# Mutating a minibinder against a polyketide cyclase family protein from Asanoa

The target is a protein from Asanoa, or possibly one domain of it, annotated as a member of the polyketide cyclase / dehydrase and lipid transport family. Its binding site lies mainly along a helical stretch near the C-terminus, where hydrophobic side chains are flanked by charged ones.

Target sequence: MTTIHLQRTTTATPEEFVAALTDFGPGRSEVFSRSADGYLEVHEKGTDQADVTEGSGGIWERMHYDWSDVHHVVVTTTDSNTWGGGSGFTYTLSPRPDGTTTVDLVEVRDGKTLRGRALGFAIGFIGNRVLGKELEHAIEAIEARNNA

Starting binder, a 75-residue minibinder: SEAFEEFKSKASDARKALRDAIRDGKITKDEAVVKFLKALIAALKSLGLDDLDDDTIADLLSLVRALENDGFFED

Predicted structure:
Amino acid sequence: MTTIHLQRTTTATPEEFVAALTDFGPGRSEVFSRSADGYLEVHEKGTDQADVTEGSGGIWERMHYDWSDVHHVVVTTTDSNTWGGGSGFTYTLSPRPDGTTTVDLVEVRDGKTLRGRALGFAIGFIGNRVLGKELEHAIEAIEARNNA
Amino acid sequence: SEAFEEFKSKASDARKALRDAIRDGKITKDEAVVKFLKALIAALKSLGLDDLDDDTIADLLSLVRALENDGFFED
């Protein structure tokens, strides 16, 4: 099991960030790498929770999103061909006095297959750089939408 | 774990050697990506994670390429 801690700052409000994170419509794959077009199925979406299956590169995850608190979004992997129980994403979104938001992301990868164990090991070594750039990309995409 | 820390040390040494080789014009960035991927696969084999299929190797290659694009072999 591999845990990655990432922290970035954005000009988006917590509400704007969560709106993007929980937008399962077209264009999601350009913001969040875990979700590719053609591998997105929304099983249920309510006002503050969702049950979706997302996929990229032949890896799929069914995930439960809970944003009942917009400052603390919990995404839990409930089924996957690669990732086991304990896998998921937790976003803590803290407004700052200057109007920016601190994004704290905890990403957990618990490989249940040989593929998942190999990837989990590699992510444990290089995940801060690679996953950090993915978070930066997501933030940049969200900020670009807000400035358009 | 002890195995994870040993890999981190070997990977740091490999990174420095590949960076120097790129700077000296001895290899390209593409060659460095392949060499680092082979080191990662060797470490996985030493941990008992052998018989990796093509899809897994492609995933690992994508990770190392993303790392190279971020300047891993230039820092």

In the starting model, three binder helices and their adjoining loops surround the target's Phe121, Phe125 and neighbouring aliphatic residues, with salt bridges to its Arg115, Arg129 and Lys133. All structures and binding effects described here are computed and would need testing by experiment. Each step mutates the running best, initially the starting design, and is compared with it.

## Phe4 to Thr, Phe36 to Asn and Ala66 to Leu

Once Phe4 to Thr, Phe36 to Asn and Ala66 to Leu are adopted, the binder is predicted to hold the target much more loosely. Beforehand, Phe4 in helix 1 lies against the target's Phe121, Gly124 and Phe125, Phe36 in helix 2 meets Phe125, and Ala66 in helix 3 meets Val130. The variant cannot be placed reliably on the target. Exchanging two aromatic rings for small polar groups may strip the cover from Phe125, but no single mutation can be blamed. The starting design is retained.

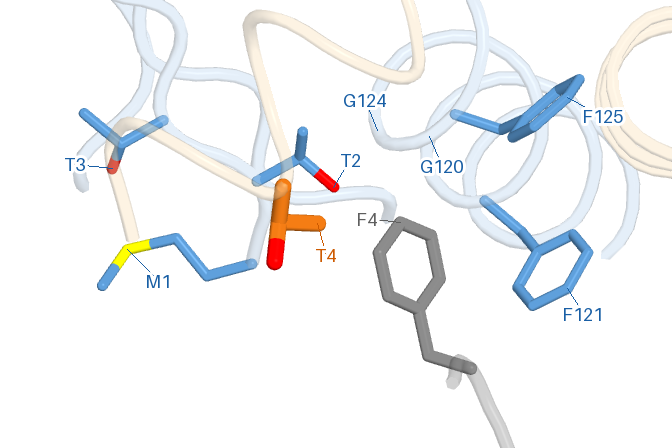
Phe4 to Thr, laid onto the earlier pose near the target's Phe121, Gly124 and Phe125, with the old side chain gray, the new one orange and target residues blue. Dashes in these pictures mark polar contacts in a single prediction; the discussion ignores those that don't recur across predictions.

## Phe72 to Leu

With Phe72 to Leu, binding is expected to decrease sharply relative to the running best. Phe72, in the binder's C-terminal loop, rests on the target's Phe125 and Arg129, whereas the leucine variant has no well-defined binding mode. Leucine is still hydrophobic, so the site probably needs the size or flat face of a ring, which suits both aromatic and arginine neighbours. Phe72 stays.

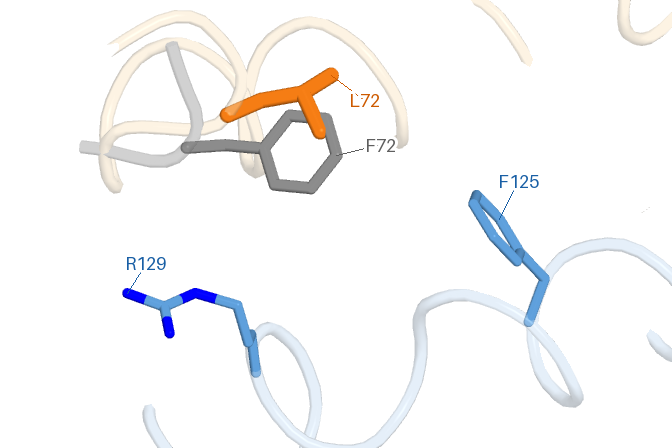
Phe72 to Leu, with the target's Phe125 and Arg129.

## Asp51 to Ile

Predicted binding under Asp51 to Ile is severely impaired. Asp51, in the loop between helices 2 and 3, only grazes the target's Leu114, and with isoleucine no dependable complex emerges. So slight a contact does not explain the loss, though aspartate may help shape the loop in a way that a branched hydrophobic residue cannot. The mutation is dropped.

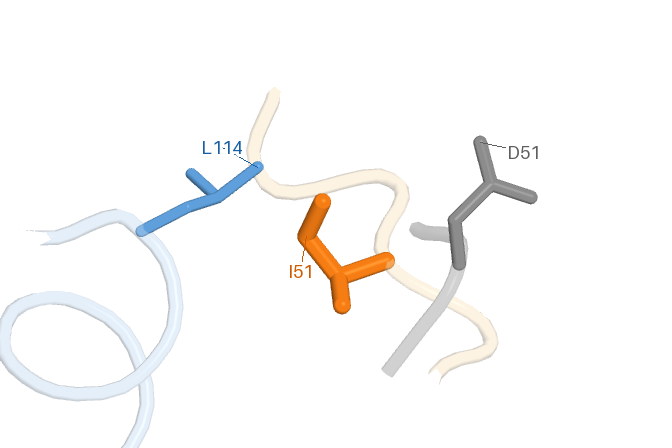
Asp51 to Ile, with the target's Leu114.

## Asp59 to His and Leu67 to Ala

Should Asp59 to His and Leu67 to Ala be made, recognition of the target is predicted to improve. Both lie in helix 3. Asp59 forms a salt bridge with the target's Arg115 and touches Leu119. Histidine gives up the bridge but keeps Leu119, hydrogen-bonds to the backbone of the target's Gly57 and packs against Gly57 and Ile59. Leu67 sits on the target's Ile126, Arg129 and Val130, which alanine hardly reaches.

Contacts also shift elsewhere: the binder's Ala3 gains Phe121, Phe7 gains Ala122 and Ser12 gains Phe125, while Phe4 and Phe7 leave Phe125 and Leu40 leaves Phe121. The binder may be settling differently around the target helix, although the two mutations cannot be separated. This variant becomes the running best.

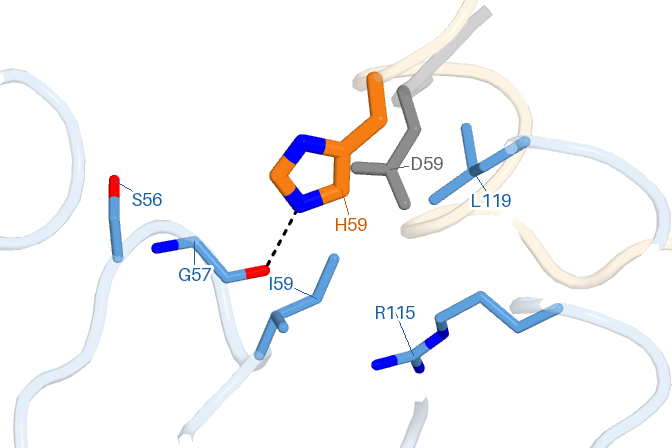
Asp59 to His, with the target's Gly57, Ile59, Arg115 and Leu119.

## Lys8 to Asp, Leu49 to Val and Leu52 to Thr

Introducing Lys8 to Asp, Leu49 to Val and Leu52 to Thr greatly lowers predicted affinity. Lys8 in helix 1 leans on the target's Phe125. In the loop after helix 2, Leu49 covers the target's Leu114, Arg117 and Phe121, and Leu52 covers Leu114 and Ala118. All three replacements are shorter and two are polar, so lost hydrophobic contact is a plausible cause, but the model offers no trustworthy arrangement to confirm it. None is kept.

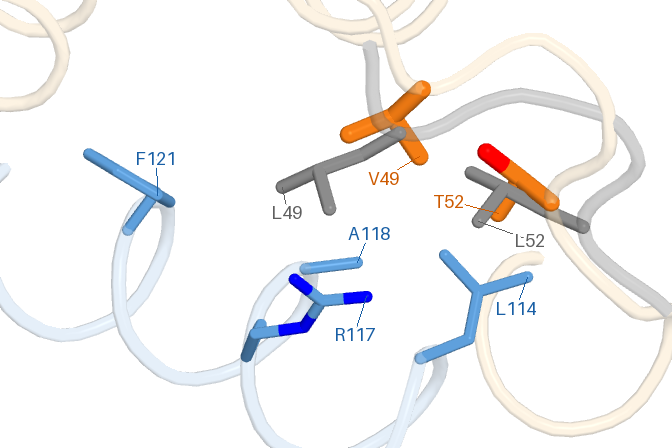
Leu49 to Val and Leu52 to Thr, laid onto the earlier pose beside the target's Leu114, Arg117, Ala118 and Phe121.

## Leu52 to Glu

Once Leu52 to Glu is adopted, the modelled binder grips the target far more loosely. Leucine's contacts with the target's Leu114 and Ala118 give way to an unresolved binding mode. A carboxylate beside these nonpolar residues would probably shed water without finding a compensating partner. Leu52 stays.

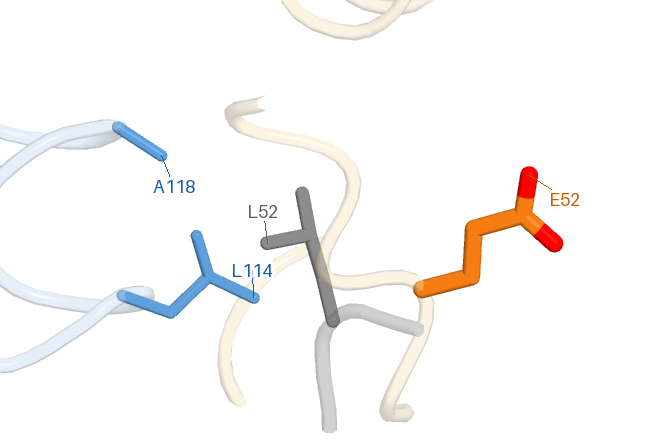
Leu52 to Glu, with the target's Leu114 and Ala118.

## Phe4 to Gln

With Phe4 to Gln, binding is expected to increase relative to the running best. At this point Phe4 contacts the target's Phe121 and Gly124. Glutamine keeps Phe121 and adds a hydrogen bond to the backbone of the target's Met1. The position seems to suit a side chain that can pack along its stem while offering a polar tip, and the threonine tried earlier may be too short to do so. Gln4 is carried forward.

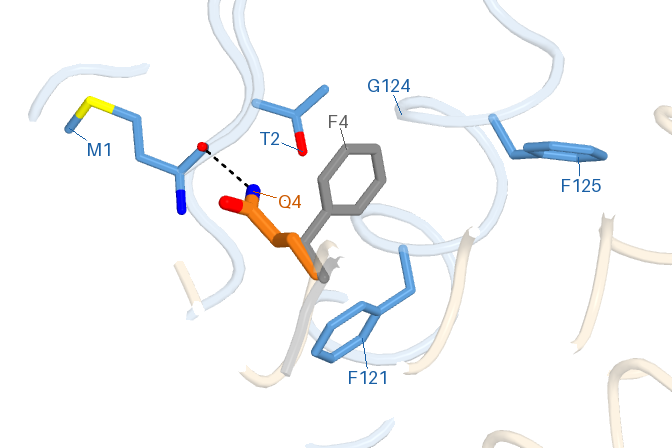
Phe4 to Gln, with the target's Met1, Phe121, Gly124 and Phe125.

## Leu47 to Val, His59 to Ser and Ala66 to Lys

Computed binding under Leu47 to Val, His59 to Ser and Ala66 to Lys is improved. Valine, in helix 2, preserves leucine's contact with the target's Phe121. Serine keeps Leu119 but loses histidine's contacts with the target's Gly57 and Ile59, so these appear dispensable. Lysine still touches Val130 and adds a salt bridge to Glu134, while the binder's Arg15 comes to rest on Phe125. The new charge pair is one possible contributor, but this step does not isolate it. All three mutations enter the running best.

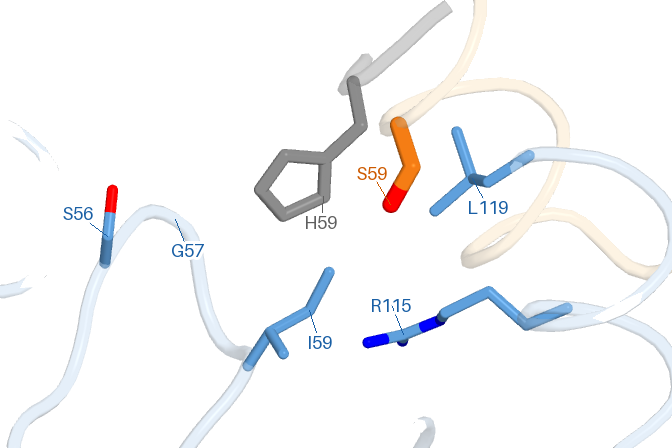
His59 to Ser, with the target's Gly57, Ile59, Arg115 and Leu119.

## Phe72 to Asn

Should Phe72 to Asn be made, recognition is predicted to deteriorate steeply. The ring now spans the target's Phe125, Ile126 and Arg129, and without it the binder finds no convincing position. Since both a hydrophobic and a polar replacement fare badly, the aromatic ring itself seems to matter. Phe72 is retained.

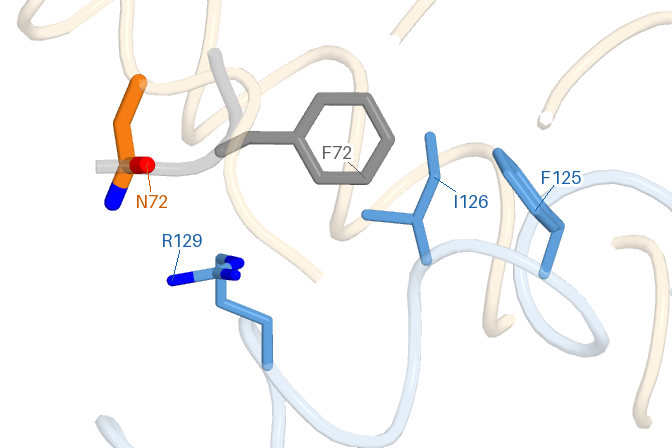
Phe72 to Asn, laid onto the earlier pose beside the target's Phe125, Ile126 and Arg129.

## Asp55 to Glu

Introducing Asp55 to Glu keeps predicted affinity about where it is. Asp55 in helix 3 forms a salt bridge with the target's Arg115. Glutamate maintains it and also packs against the arginine, with no evident benefit. Either acid appears to serve, and the running best is unchanged.

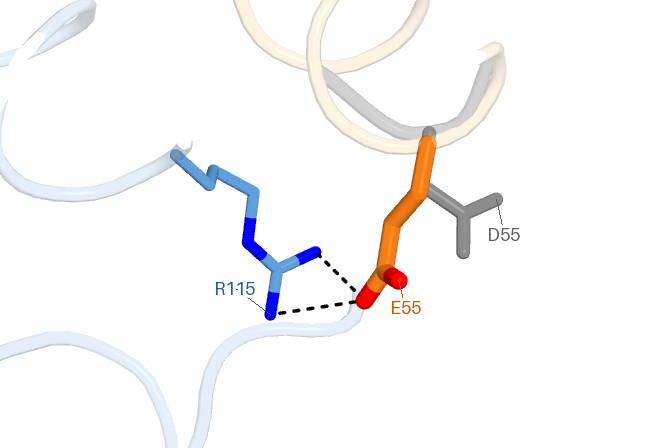
Asp55 to Glu, with the target's Arg115.

## Ser12 to Thr, Val64 to Ala and Lys66 to Ala

Once Ser12 to Thr, Val64 to Ala and Lys66 to Ala are adopted, the binder is predicted to bind much as before. Threonine, like serine, touches the target's Phe125, and position 64 makes no lasting target contact in either form. Ala66 keeps Val130 but loses the bridge to Glu134. The binder's Phe36 and Ala67 gain Ile126, while Leu63 loses Ala122 and Val130. The bridge therefore seems inessential, unless the other changes offset its loss. The variant is not carried forward.

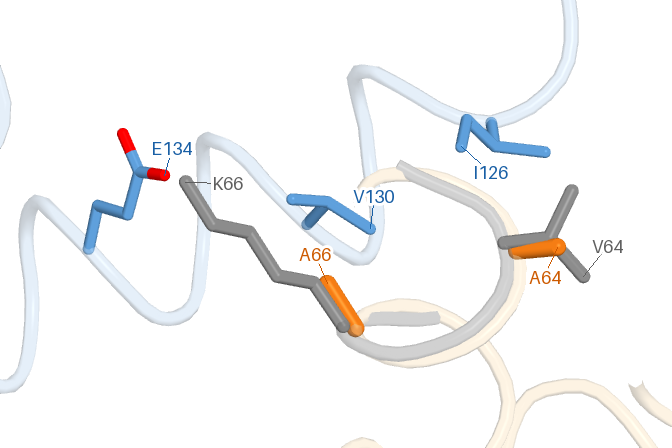
Lys66 to Ala and Val64 to Ala, with the target's Ile126, Val130 and Glu134.

## Leu52 to Met

With Leu52 to Met, binding is expected to stay roughly level with the running best. Leucine packs against the target's Leu114, whereas methionine only brushes Leu114 and Ala118. Set beside the glutamate result, this suggests that nonpolar character matters more here than a close fit. Leu52 remains.

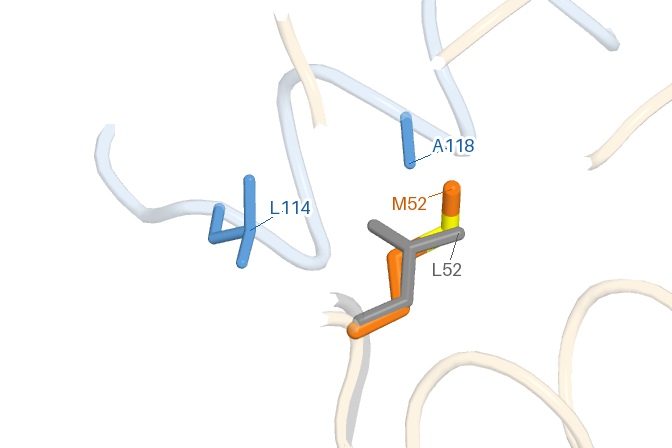
Leu52 to Met, with the target's Leu114 and Ala118.

## Leu60 to Ala

Modelled binding under Leu60 to Ala is heavily impaired. Leu60 in helix 3 contacts the target's Leu119, and the alanine variant yields no credible complex. Truncation may leave a cavity at the interface or loosen the binder's own core, which would make this residue more important than its modest contact implies. Leu60 is kept.

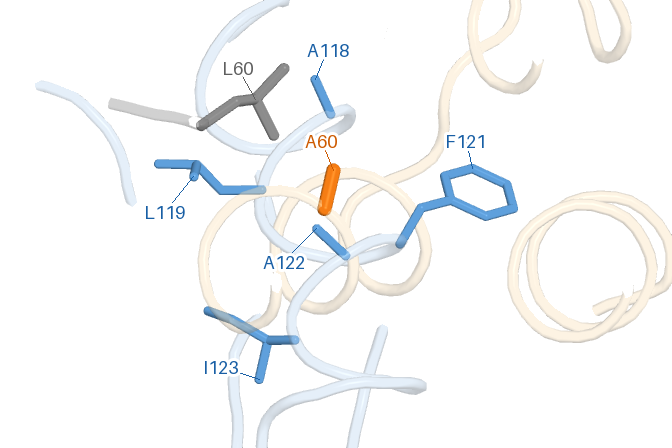
Leu60 to Ala, laid onto the earlier pose near the target's Ala118, Leu119, Ala122 and Ile123.

## Ala3 to Phe, Gln4 to Ile and Leu63 to Phe

Should Ala3 to Phe, Gln4 to Ile and Leu63 to Phe be made, predicted recognition deteriorates greatly. Ala3 touches the target's Phe121, but Phe3 has no stable partner. Ile4 loses both Phe121 and the hydrogen bond to Met1, and merely skims Phe125. In helix 3, Phe63 keeps leucine's contacts with Ala122, Ile126 and Val130 and adds Ile123.

Elsewhere, the binder's Phe7 moves from Ala122 to Phe125, Ser12 and Arg15 leave Phe125, Phe36 gains Ile126 and Leu40 regains Phe121. Added bulk may displace helix 1, though the responsible mutation is unknown. All three are discarded.

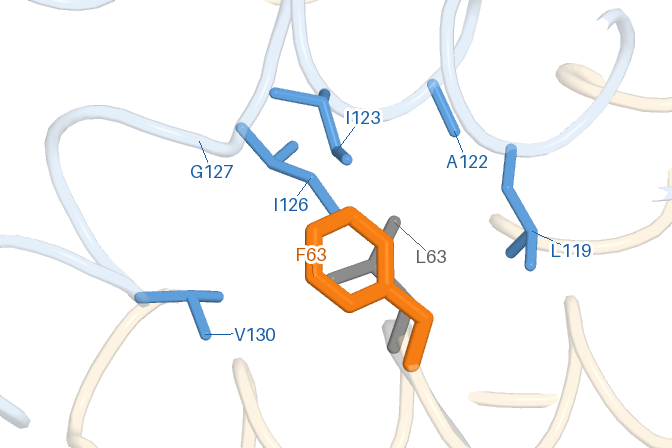
Leu63 to Phe, with the target's Ala122, Ile123, Ile126 and Val130.

## Leu49 to Phe

Introducing Leu49 to Phe leaves computed affinity essentially unchanged. Both side chains cover the target's Leu114, Arg117, Ala118 and Phe121. The binder's Leu63 picks up Ile123, while Leu52 loses Leu114. This loop position apparently has room for a ring but gains nothing from it, and Leu49 stays.

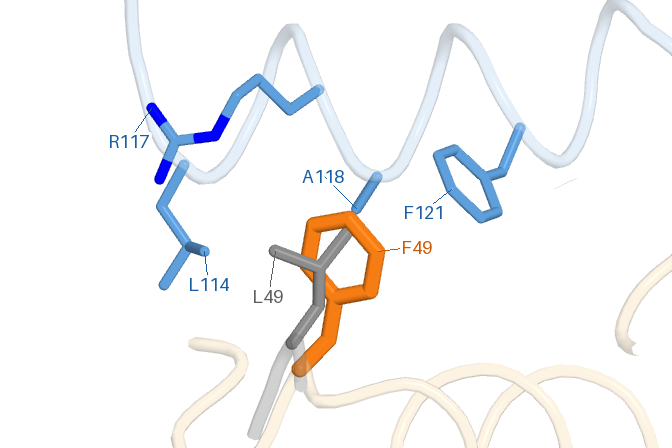
Leu49 to Phe, with the target's Leu114, Arg117, Ala118 and Phe121.

## Phe36 to Tyr, Leu60 to Met and Ala67 to Leu

Once Phe36 to Tyr, Leu60 to Met and Ala67 to Leu are adopted, the binder is predicted to attach far more loosely. Tyr36 and Met60 retain only marginal contact with the target's Phe125 and Leu119, respectively. Leu67 packs on Ile126 and Val130, which alanine scarcely touches, and the binder's Asp70 gains salt bridges to Arg129 and Lys133. However, Gln4 loses its hydrogen bond to Met1, Arg15 leaves Phe125 and Leu63 leaves Ala122. Gains at the end of helix 3 seem not to repay looser packing elsewhere, though the individual effects are unresolved. The running best stands.

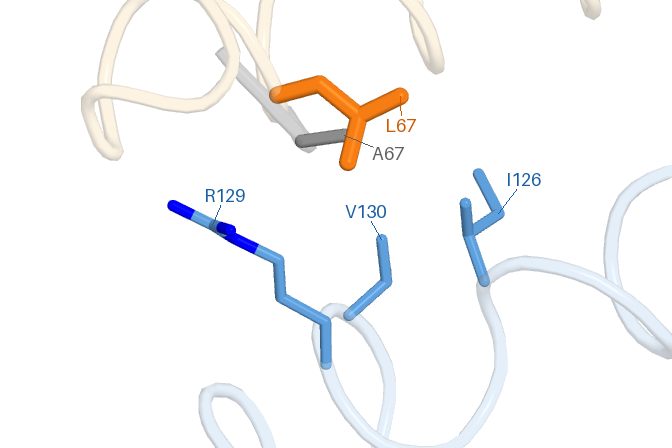
Ala67 to Leu, with the target's Ile126, Arg129 and Val130.

## The resulting design and the target's preferences

The best design overall carries Phe4 to Gln, Leu47 to Val, Asp59 to Ser, Ala66 to Lys and Leu67 to Ala. It is predicted to bind far better than the starting design, with a confidently modelled interface.

Final sequence: SEAQEEFKSKASDARKALRDAIRDGKITKDEAVVKFLKALIAALKSVGLDDLDDDTIASLLSLVRKAENDGFFED

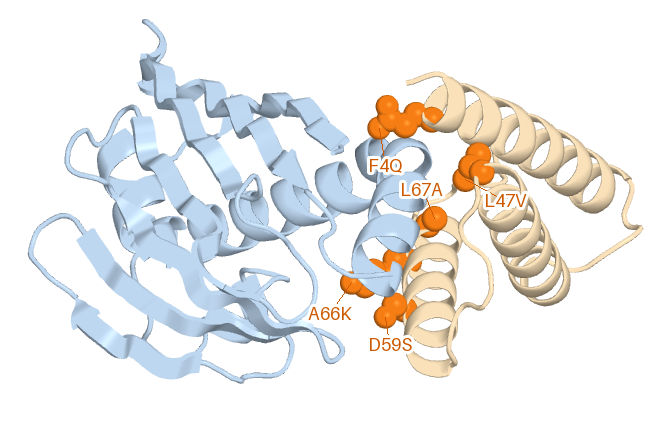
The whole final complex, with the target pale blue, the binder pale orange and side chains that differ from the start as orange spheres.

The predictions favor a binder that encloses the hydrophobic stretch of the target from Leu114 to Val130. Single mutations support an aromatic ring at binder position 72 against Phe125, Ile126 and Arg129, a full-sized aliphatic residue at 60 against Leu119, and leucine or methionine at 52 near Leu114. Position 49 accepts leucine or phenylalanine. Phe7, Phe36, Leu44 and Leu63 complete the packing in the model, although none is tested alone.

At the margins, the predictions favor glutamine at 4, which reaches the backbone of the target's Met1, and aspartate at 51, while either acid at 55 pairs with Arg115. Val47, Ser59, Lys66 and Ala67 are supported only in combination. The changes to avoid are removing the ring at 72, truncating 60, placing an acid at 52 and putting isoleucine at 51. Extra bulk or additional salt bridges do not by themselves ensure tighter predicted binding.